The target is a 4-fold beta flower domain-containing protein from Gammaproteobacteria.

Target sequence (residues cited without a prefix): MSLNFYDRAGAPIAYTDDGEHIFTISGRPVAYLYDGSVYSYQGHHLGLMADGVIRDNSGHVAFFTDGARLGVTRPMLRLMPLKGLKQLKPLKQLRQLRPLKSLNRSTWSQLSGQQFFFF

Starting antibody Fv (heavy chain H:, light chain L:, each numbered sequentially): VH: EVQLVQSGAEVKKPGASVKVSCKASGYTFTSSIMHWVRQAPGQGLEWIGGILPGSRYTFYRRKFQGRVTMTADTSTSTVYMELSSLRSEDTAVYYCARDTLDPGFYYDYWGQGTLVTVSS VL: DVQVTQSPSSLSASVGDRVTITCRSSQFLSFDDDWDGLSWYLHKPGKAPQLLIYEASKRESGVPDRFSGSGSGTDFTLTISSLQPEDFATYYCQQSLSIPSTFGQGTKVEIK

Folding the sequences together gives this model.
Amino acid sequence: MSLNFYDRAGAPIAYTDDGEHIFTISGRPVAYLYDGSVYSYQGHHLGLMADGVIRDNSGHVAFFTDGARLGVTRPMLRLMPLKGLKQLKPLKQLRQLRPLKSLNRSTWSQLSGQQFFFF
Amino acid sequence: EVQLVQSGAEVKKPGASVKVSCKASGYTFTSSIMHWVRQAPGQGLEWIGGILPGSRYTFYRRKFQGRVTMTADTSTSTVYMELSSLRSEDTAVYYCARDTLDPGFYYDYWGQGTLVTVSS
Amino acid sequence: DVQVTQSPSSLSASVGDRVTITCRSSQFLSFDDDWDGLSWYLHKPGKAPQLLIYEASKRESGVPDRFSGSGSGTDFTLTISSLQPEDFATYYCQQSLSIPSTFGQGTKVEIK
Repeated sequence: MSLNFYDRAGAPIAYTDDGEHIFTISGRPVAYLYDGSVYSYQGHHLGLMADGVIRDNSGHVAFFTDGARLGVTRPMLRLMPLKGLKQLKPLKQLRQLRPLKSLNRSTWSQLSGQQFFFF
Repeated sequence: EVQLVQSGAEVKKPGASVKVSCKASGYTFTSSIMHWVRQAPGQGLEWIGGILPGSRYTFYRRKFQGRVTMTADTSTSTVYMELSSLRSEDTAVYYCARDTLDPGFYYDYWGQGTLVTVSS
Repeated sequence: DVQVTQSPSSLSASVGDRVTITCRSSQFLSFDDDWDGLSWYLHKPGKAPQLLIYEASKRESGVPDRFSGSGSGTDFTLTISSLQPEDFATYYCQQSLSIPSTFGQGTKVEIK
């Protein structure tokens, strides 16, 4: 189950090959999916994934996958560079309690694609 | 030109609360994260937390969780930081600081600072 | 949390001197060989901190070219090539990769 995550400029930022662990294009492990939520390895709740879209905790679109239905203007996809070798994943720390779900918004997240993963 | 203007100095007793304001101008208020950083006398800089002003989503350093509240008013382009249950070690200069958009988390514009003194 | 440690804690120097301050991180700060999440600030009493260097080596707009940053990974250096009267201040490194943001303890540069 392989998905590529694109930011508001259509740039490829991250991907998952197993539907769980998220790596940057160069192979840095940055997050994982658990029960529809995106968590850092430090256990911070970063956002939600549903319908091929990752949203921040305020309901704004952070990333999309190819073929996802967006409530925002879809950018043209940039070329996917060669993926780097995956680095060793950290151990998962204790997860934060899942926050109440925010309404889905028809706007892009204020977080850049790199800022999103480093909360 | 980007400016961040903070409210004036405060003197408080232990157990009280303080609310510091930071009025932003010269940029799109909702386009950047606003952070708060403090410096106690003789100490270094310490990050407290931040807010996304458009959504009002907040994130706090663990040691301040439960004592700090950050809010934003988009009609006045102003963020607020309220710190409760004040102790003497909370005596510090408090700064608001604008996050750069990308990459990383660093602060290109700072408010002038607000001295909060907690004494009995 | 990522710890950053500066050296020295203070130094005395004269106008015209070359000054070097080091910063060591407890964790690797490189992001994909693209940039390093390390920044440097100047702070004078009664004034707000001022960003000097971001991404380890990039000068912020308006910062004189006598300020330079170098290093990668865990070891970083701020260099002032020829100290000016306005450069007497406390300097902080900051890991800029992730939240929570963490600062070094500061390096006070004093006039000899």

All structures and effects on binding described here are computed, not measured in an experiment.

Problem: What does H:p.Pro53Leu, in CDR-H2, do to the starting design?

Solution: Predicted affinity falls. H:Pro53 only grazes Gln110, and the variant cannot be placed reliably on the target, so contacts do not explain the drop. The starting sequence remains the working design.

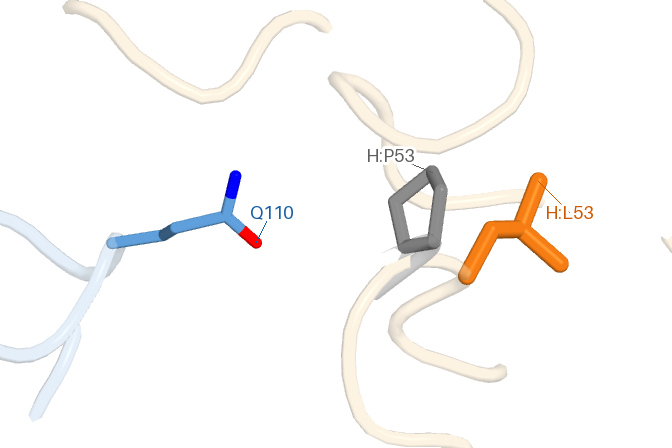
H:p.Pro53Leu beside Gln110, with the old side chain in gray, the new one in orange and the target in blue. Throughout, dashed lines are the polar contacts of just the one model drawn; only those that persist from model to model count as bonds in the text.

Problem: How does a proline in CDR-H3 take substitution, in H:p.Pro103Asp?

Solution: The predicted effect is negative, and the mutation is dropped. H:Pro103 makes only faint contact with Gln114, and the aspartate's position is uncertain. Proline restricts the backbone, so its value may lie in shaping the loop.

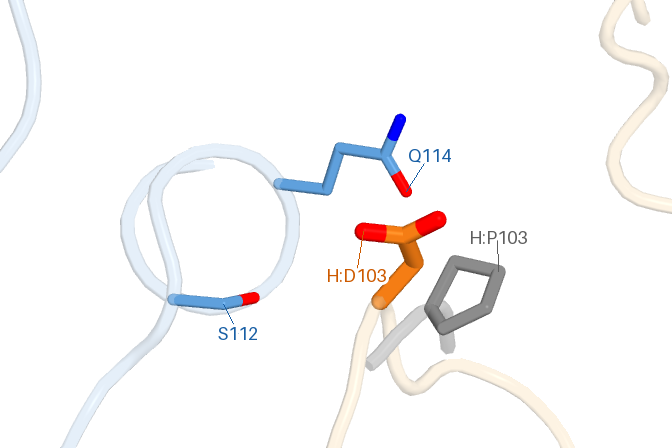
H:p.Pro103Asp with target Ser112 and Gln114.

Problem: What if H:p.Leu101Gly removes a side chain from the same loop?

Solution: Predicted affinity is lower, so the working design stands. H:Leu101 hydrogen-bonds to Gln115 through its backbone. Glycine could in principle do likewise, but this step yields no dependable model to show whether it does.

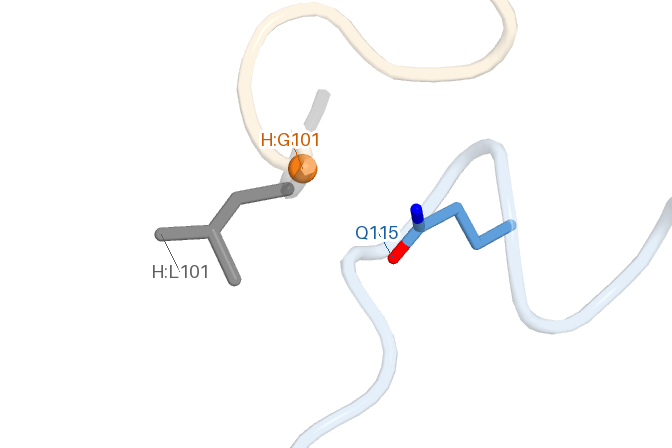
H:p.Leu101Gly with target Gln115.

Problem: What happens when H:p.Pro53Leu and H:p.Leu101Gly come together with L:p.Ser101Gly, in CDR-L3?

Solution: Predicted affinity rises sharply, and all three mutations enter the working design. H:Leu53 grazes Gln110 as the proline did. H:Gly101 gives up the backbone bond to Gln115 and only brushes that residue and Ser112. Neither L:Ser101 nor L:Gly101 keeps contact with the target. Elsewhere, the H:Ser32 backbone gains a hydrogen bond to Gln110, while H:Asp99 loses one to Gln115.

These contacts hardly explain so large a gain. Each heavy-chain mutation is unfavorable alone, which suggests that the light-chain glycine, or the combination, lets the loops settle differently. No variant separates those possibilities.

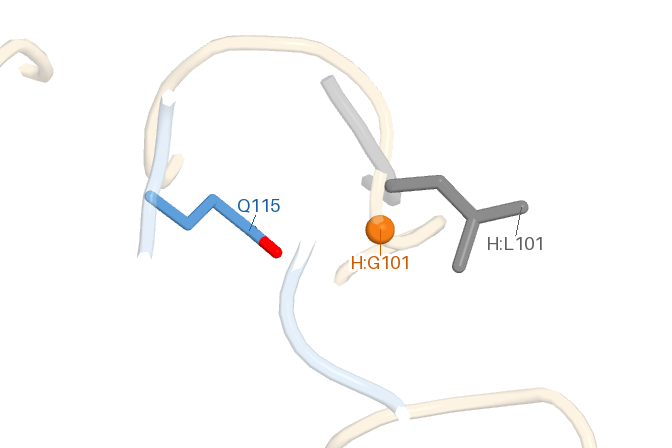
H:p.Leu101Gly with target Gln115.

Problem: How does the design respond to a charge in CDR-H1, from H:p.Ile33Asp?

Solution: Predicted affinity is far lower, and isoleucine stays. H:Ile33 lightly touches Gln110, Leu111 and Gln115, whereas the variant has no trustworthy bound arrangement. A plausible cause is the cost of stripping water from a carboxylate beside the nonpolar Leu111.

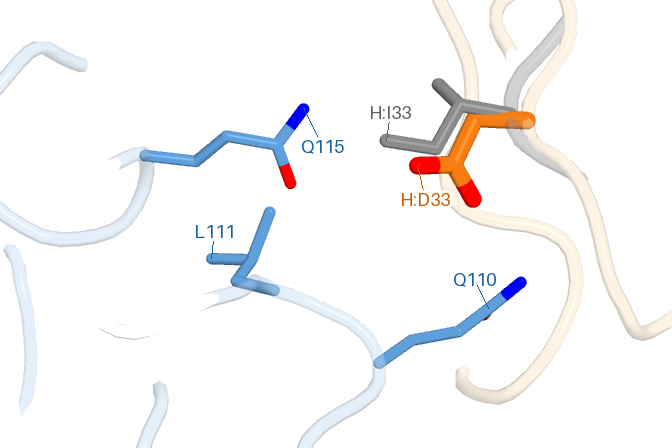
H:p.Ile33Asp laid onto the earlier design's pose, with target Gln110, Leu111 and Gln115.

Problem: What follows from H:p.Phe105Arg, in CDR-H3?

Solution: This step lowers predicted affinity and is set aside. H:Phe105 rests against Gln115, Phe118 and Phe119, but arginine finds no lasting partner. Nearby contacts shuffle: H:Asp99 regains its bond to Gln115, the H:Gly104 backbone switches from Gln115 to Gln114, and H:Tyr57 stops packing against Asn57. The target's paired phenylalanines probably suit an aromatic ring better than a flexible, charged chain.

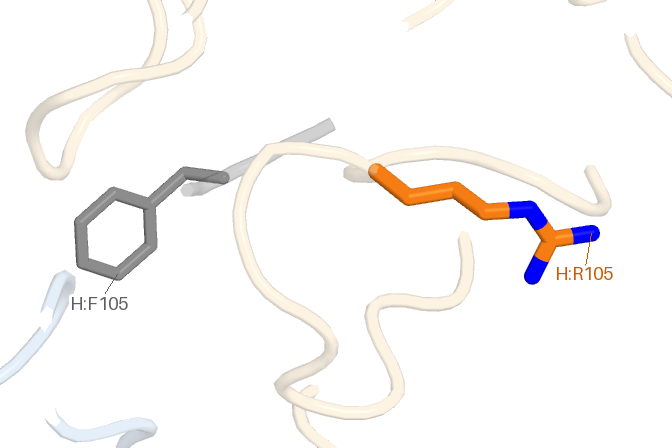
H:p.Phe105Arg, with the old binder laid onto the new pose.

Problem: Does exchanging an acid for its amide in CDR-H3, with H:p.Asp99Asn, make a difference?

Solution: The predicted effect is positive, and H:Asn99 joins the working design. Both side chains merely skim Gln115, but the neighboring H:Thr100 backbone now hydrogen-bonds to it. Removing the charge while keeping the size may help the loop sit against this glutamine.

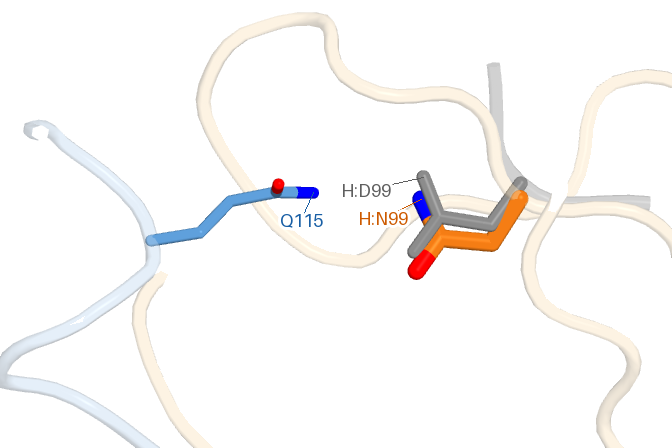
H:p.Asp99Asn with target Gln115.

Problem: What comes of adding a side chain to CDR-H2 with H:p.Gly54Asn?

Solution: Predicted affinity is about the same, and the working design keeps glycine. Either residue bonds to Gln110 through its backbone, so the added amide appears to be tolerated without contributing.

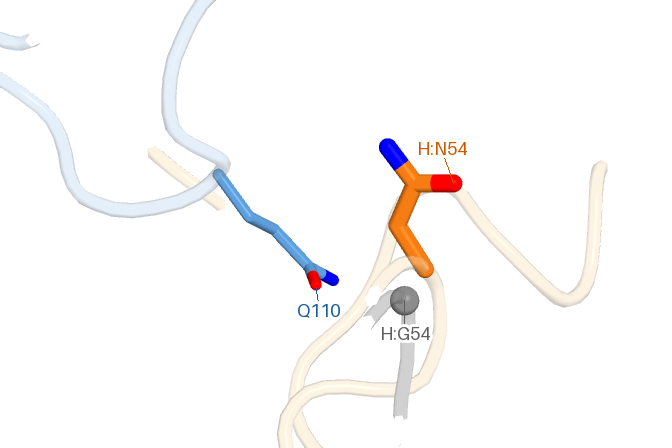
H:p.Gly54Asn with target Gln110.

Problem: And a larger hydrophobic residue in that loop, from H:p.Leu52Trp?

Solution: Predicted affinity falls steeply, so leucine is retained. H:Leu52 lies against both Gln110 and Leu111, while tryptophan keeps only Leu111. The hydrogen bonds from the H:Ser32 backbone to Gln110 and from H:Tyr57 to Asn57 also disappear. The indole seems too bulky here, pushing its neighbors off their partners.

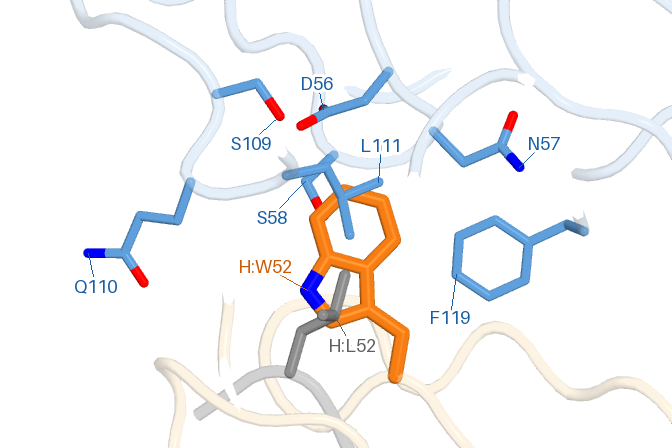
H:p.Leu52Trp among target residues including Asn57, Gln110, Leu111 and Phe119.

Problem: How does a flexible, nonpolar side chain fare in CDR-H3, in H:p.Phe105Met?

Solution: The predicted effect is strongly negative, and the mutation is discarded. Of the ring's partners, Gln115, Phe118 and Phe119, methionine holds only Phe119. The backbones of H:Thr100 and H:Asp102 lose their bonds to Gln115, although H:Gly101 gains one and H:Ile33 reaches Phe119. Nonpolar character alone appears insufficient without the ring's broad, flat shape.

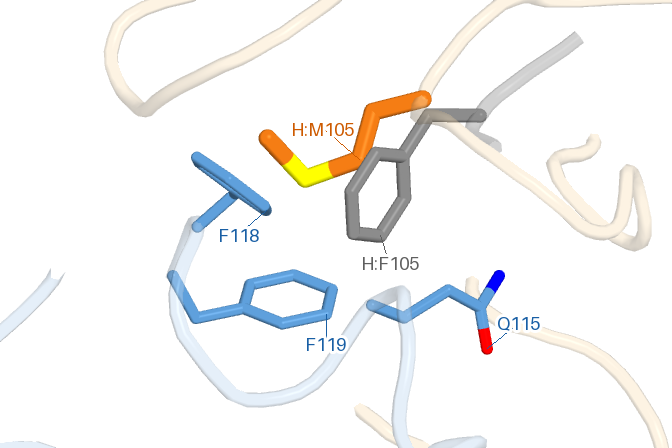
H:p.Phe105Met with target Gln115, Phe118 and Phe119.

Problem: What is the effect of L:p.Ile99Pro, in CDR-L3?

Solution: Predicted affinity is much lower, leaving the working design unchanged. L:Ile99 forms a main-chain hydrogen bond with the backbone of Phe118 and leans on Phe119, whereas proline scarcely reaches Phe118. H:Phe105 also loses its packing against Phe118, and L:Phe28 its backbone bond to Arg28. Proline has no amide hydrogen and constrains the chain, either of which could break the backbone pairing.

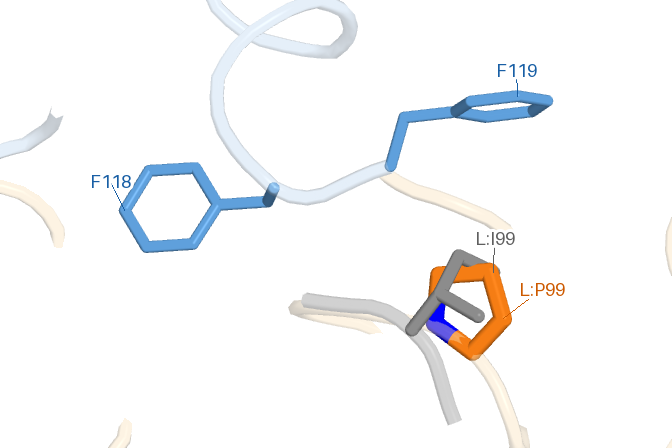
L:p.Ile99Pro with target Phe118 and Phe119.

Problem: Where does a small polar residue in CDR-H3 lead, with H:p.Phe105Ser?

Solution: Predicted affinity falls a long way, and phenylalanine stays. Serine makes no stable contact in place of the ring's packing against Gln115, Phe118 and Phe119. L:Ile99 now meets Gln115, but the H:Thr100 and H:Asp102 backbone bonds to it vanish, as does the H:Tyr57 bond to Asn57. Charged, nonpolar and small polar replacements all fall short, which points to a need for the ring itself.

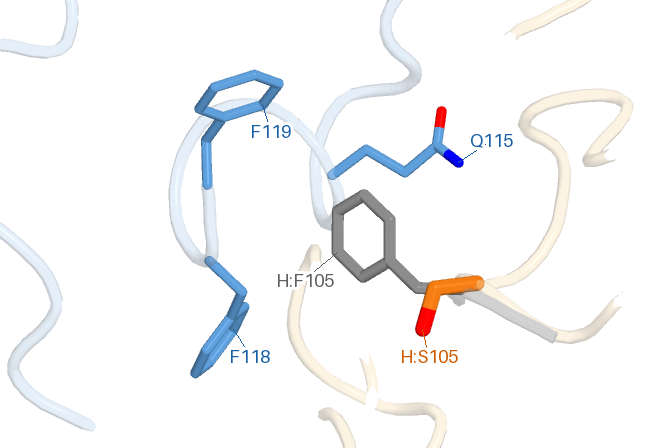
H:p.Phe105Ser with target Gln115, Phe118 and Phe119.

Problem: What is the joint result of H:p.Ile33Gln in CDR-H1, H:p.Phe59Val in CDR-H2 and L:p.Asp34Gly in CDR-L1?

Solution: Together they have a negative predicted effect, and none is kept. H:Gln33 turns a light touch on Gln115 into a hydrogen bond, H:Val59 still meets Phe119, and L:Gly34 loses the aspartate's faint contact with Gln114. Elsewhere, H:Thr30 bonds to Gln110 and H:Asn99 to Gln115, while H:Leu52 leaves Gln110 and H:Thr100 loses its bond to Gln115. New hydrogen bonds thus guarantee nothing, though this step cannot assign the loss to any one mutation.

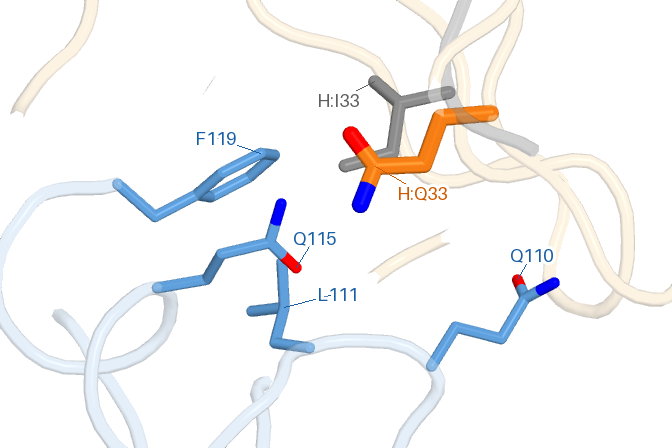
H:p.Ile33Gln with target Gln110, Leu111, Gln115 and Phe119.

Problem: What does a hydroxyl on a CDR-L1 ring do, in L:p.Phe31Tyr?

Solution: Predicted affinity is higher, and the working design takes the tyrosine. The ring still lies against Gln114 and Phe118, though no longer against Thr24. Gln115 gains a backbone bond from H:Gly101 and loses those from H:Thr100 and H:Asp102. The hydroxyl shows no hydrogen bond to the target, so the contacts leave the gain unexplained.

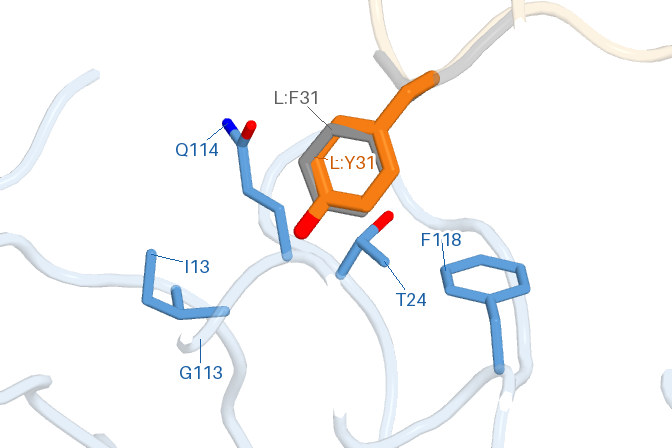
L:p.Phe31Tyr with target Ile13, Thr24, Gly113, Gln114 and Phe118.

The best design overall carries H:p.Pro53Leu, H:p.Asp99Asn, H:p.Leu101Gly, L:p.Phe31Tyr and L:p.Ser101Gly, and its predicted affinity is far higher than that of the start.

Final sequence: VH: EVQLVQSGAEVKKPGASVKVSCKASGYTFTSSIMHWVRQAPGQGLEWIGGILLGSRYTFYRRKFQGRVTMTADTSTSTVYMELSSLRSEDTAVYYCARNTGDPGFYYDYWGQGTLVTVSS VL: DVQVTQSPSSLSASVGDRVTITCRSSQFLSYDDDWDGLSWYLHKPGKAPQLLIYEASKRESGVPDRFSGSGSGTDFTLTISSLQPEDFATYYCQQSLSIPGTFGQGTKVEIK

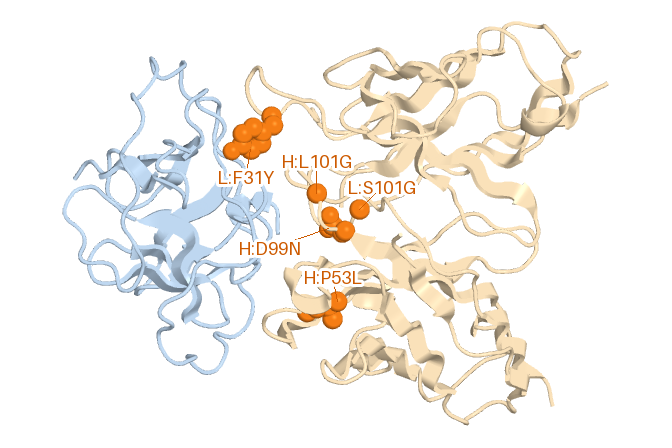
The whole final complex, with the target in pale blue, the binder in pale orange and the side chains that differ from the start as orange spheres.

What, then, does this target want from a binder? The predictions favor close nonpolar packing around Phe118 and Phe119, supplied by the aromatic H:Phe105, H:Phe59 and L:Tyr31 and the aliphatic L:Leu97 and L:Ile99, with the backbone of L:Ile99 free to pair with that of Phe118. Against Gln110 and Leu111, they favor a medium-sized hydrophobic residue, H:Leu52.

Polar contacts surround this patch in the model. The backbones of H:Ser32 and H:Gly54 hold Gln110, and those of H:Gly101 and H:Gly104 hold Gln115, beside which neutral H:Asn99 is preferred to aspartate. H:Ser55, H:Tyr57, H:Asp102 and L:Asp32 add hydrogen bonds, although no mutation tests them. H:Leu53, H:Gly101 and L:Gly101 are supported only as a set.

The predictions disfavor giving up the ring of H:Phe105, enlarging H:Leu52 to tryptophan, replacing L:Ile99 with proline, and putting aspartate in place of H:Ile33 or H:Pro103.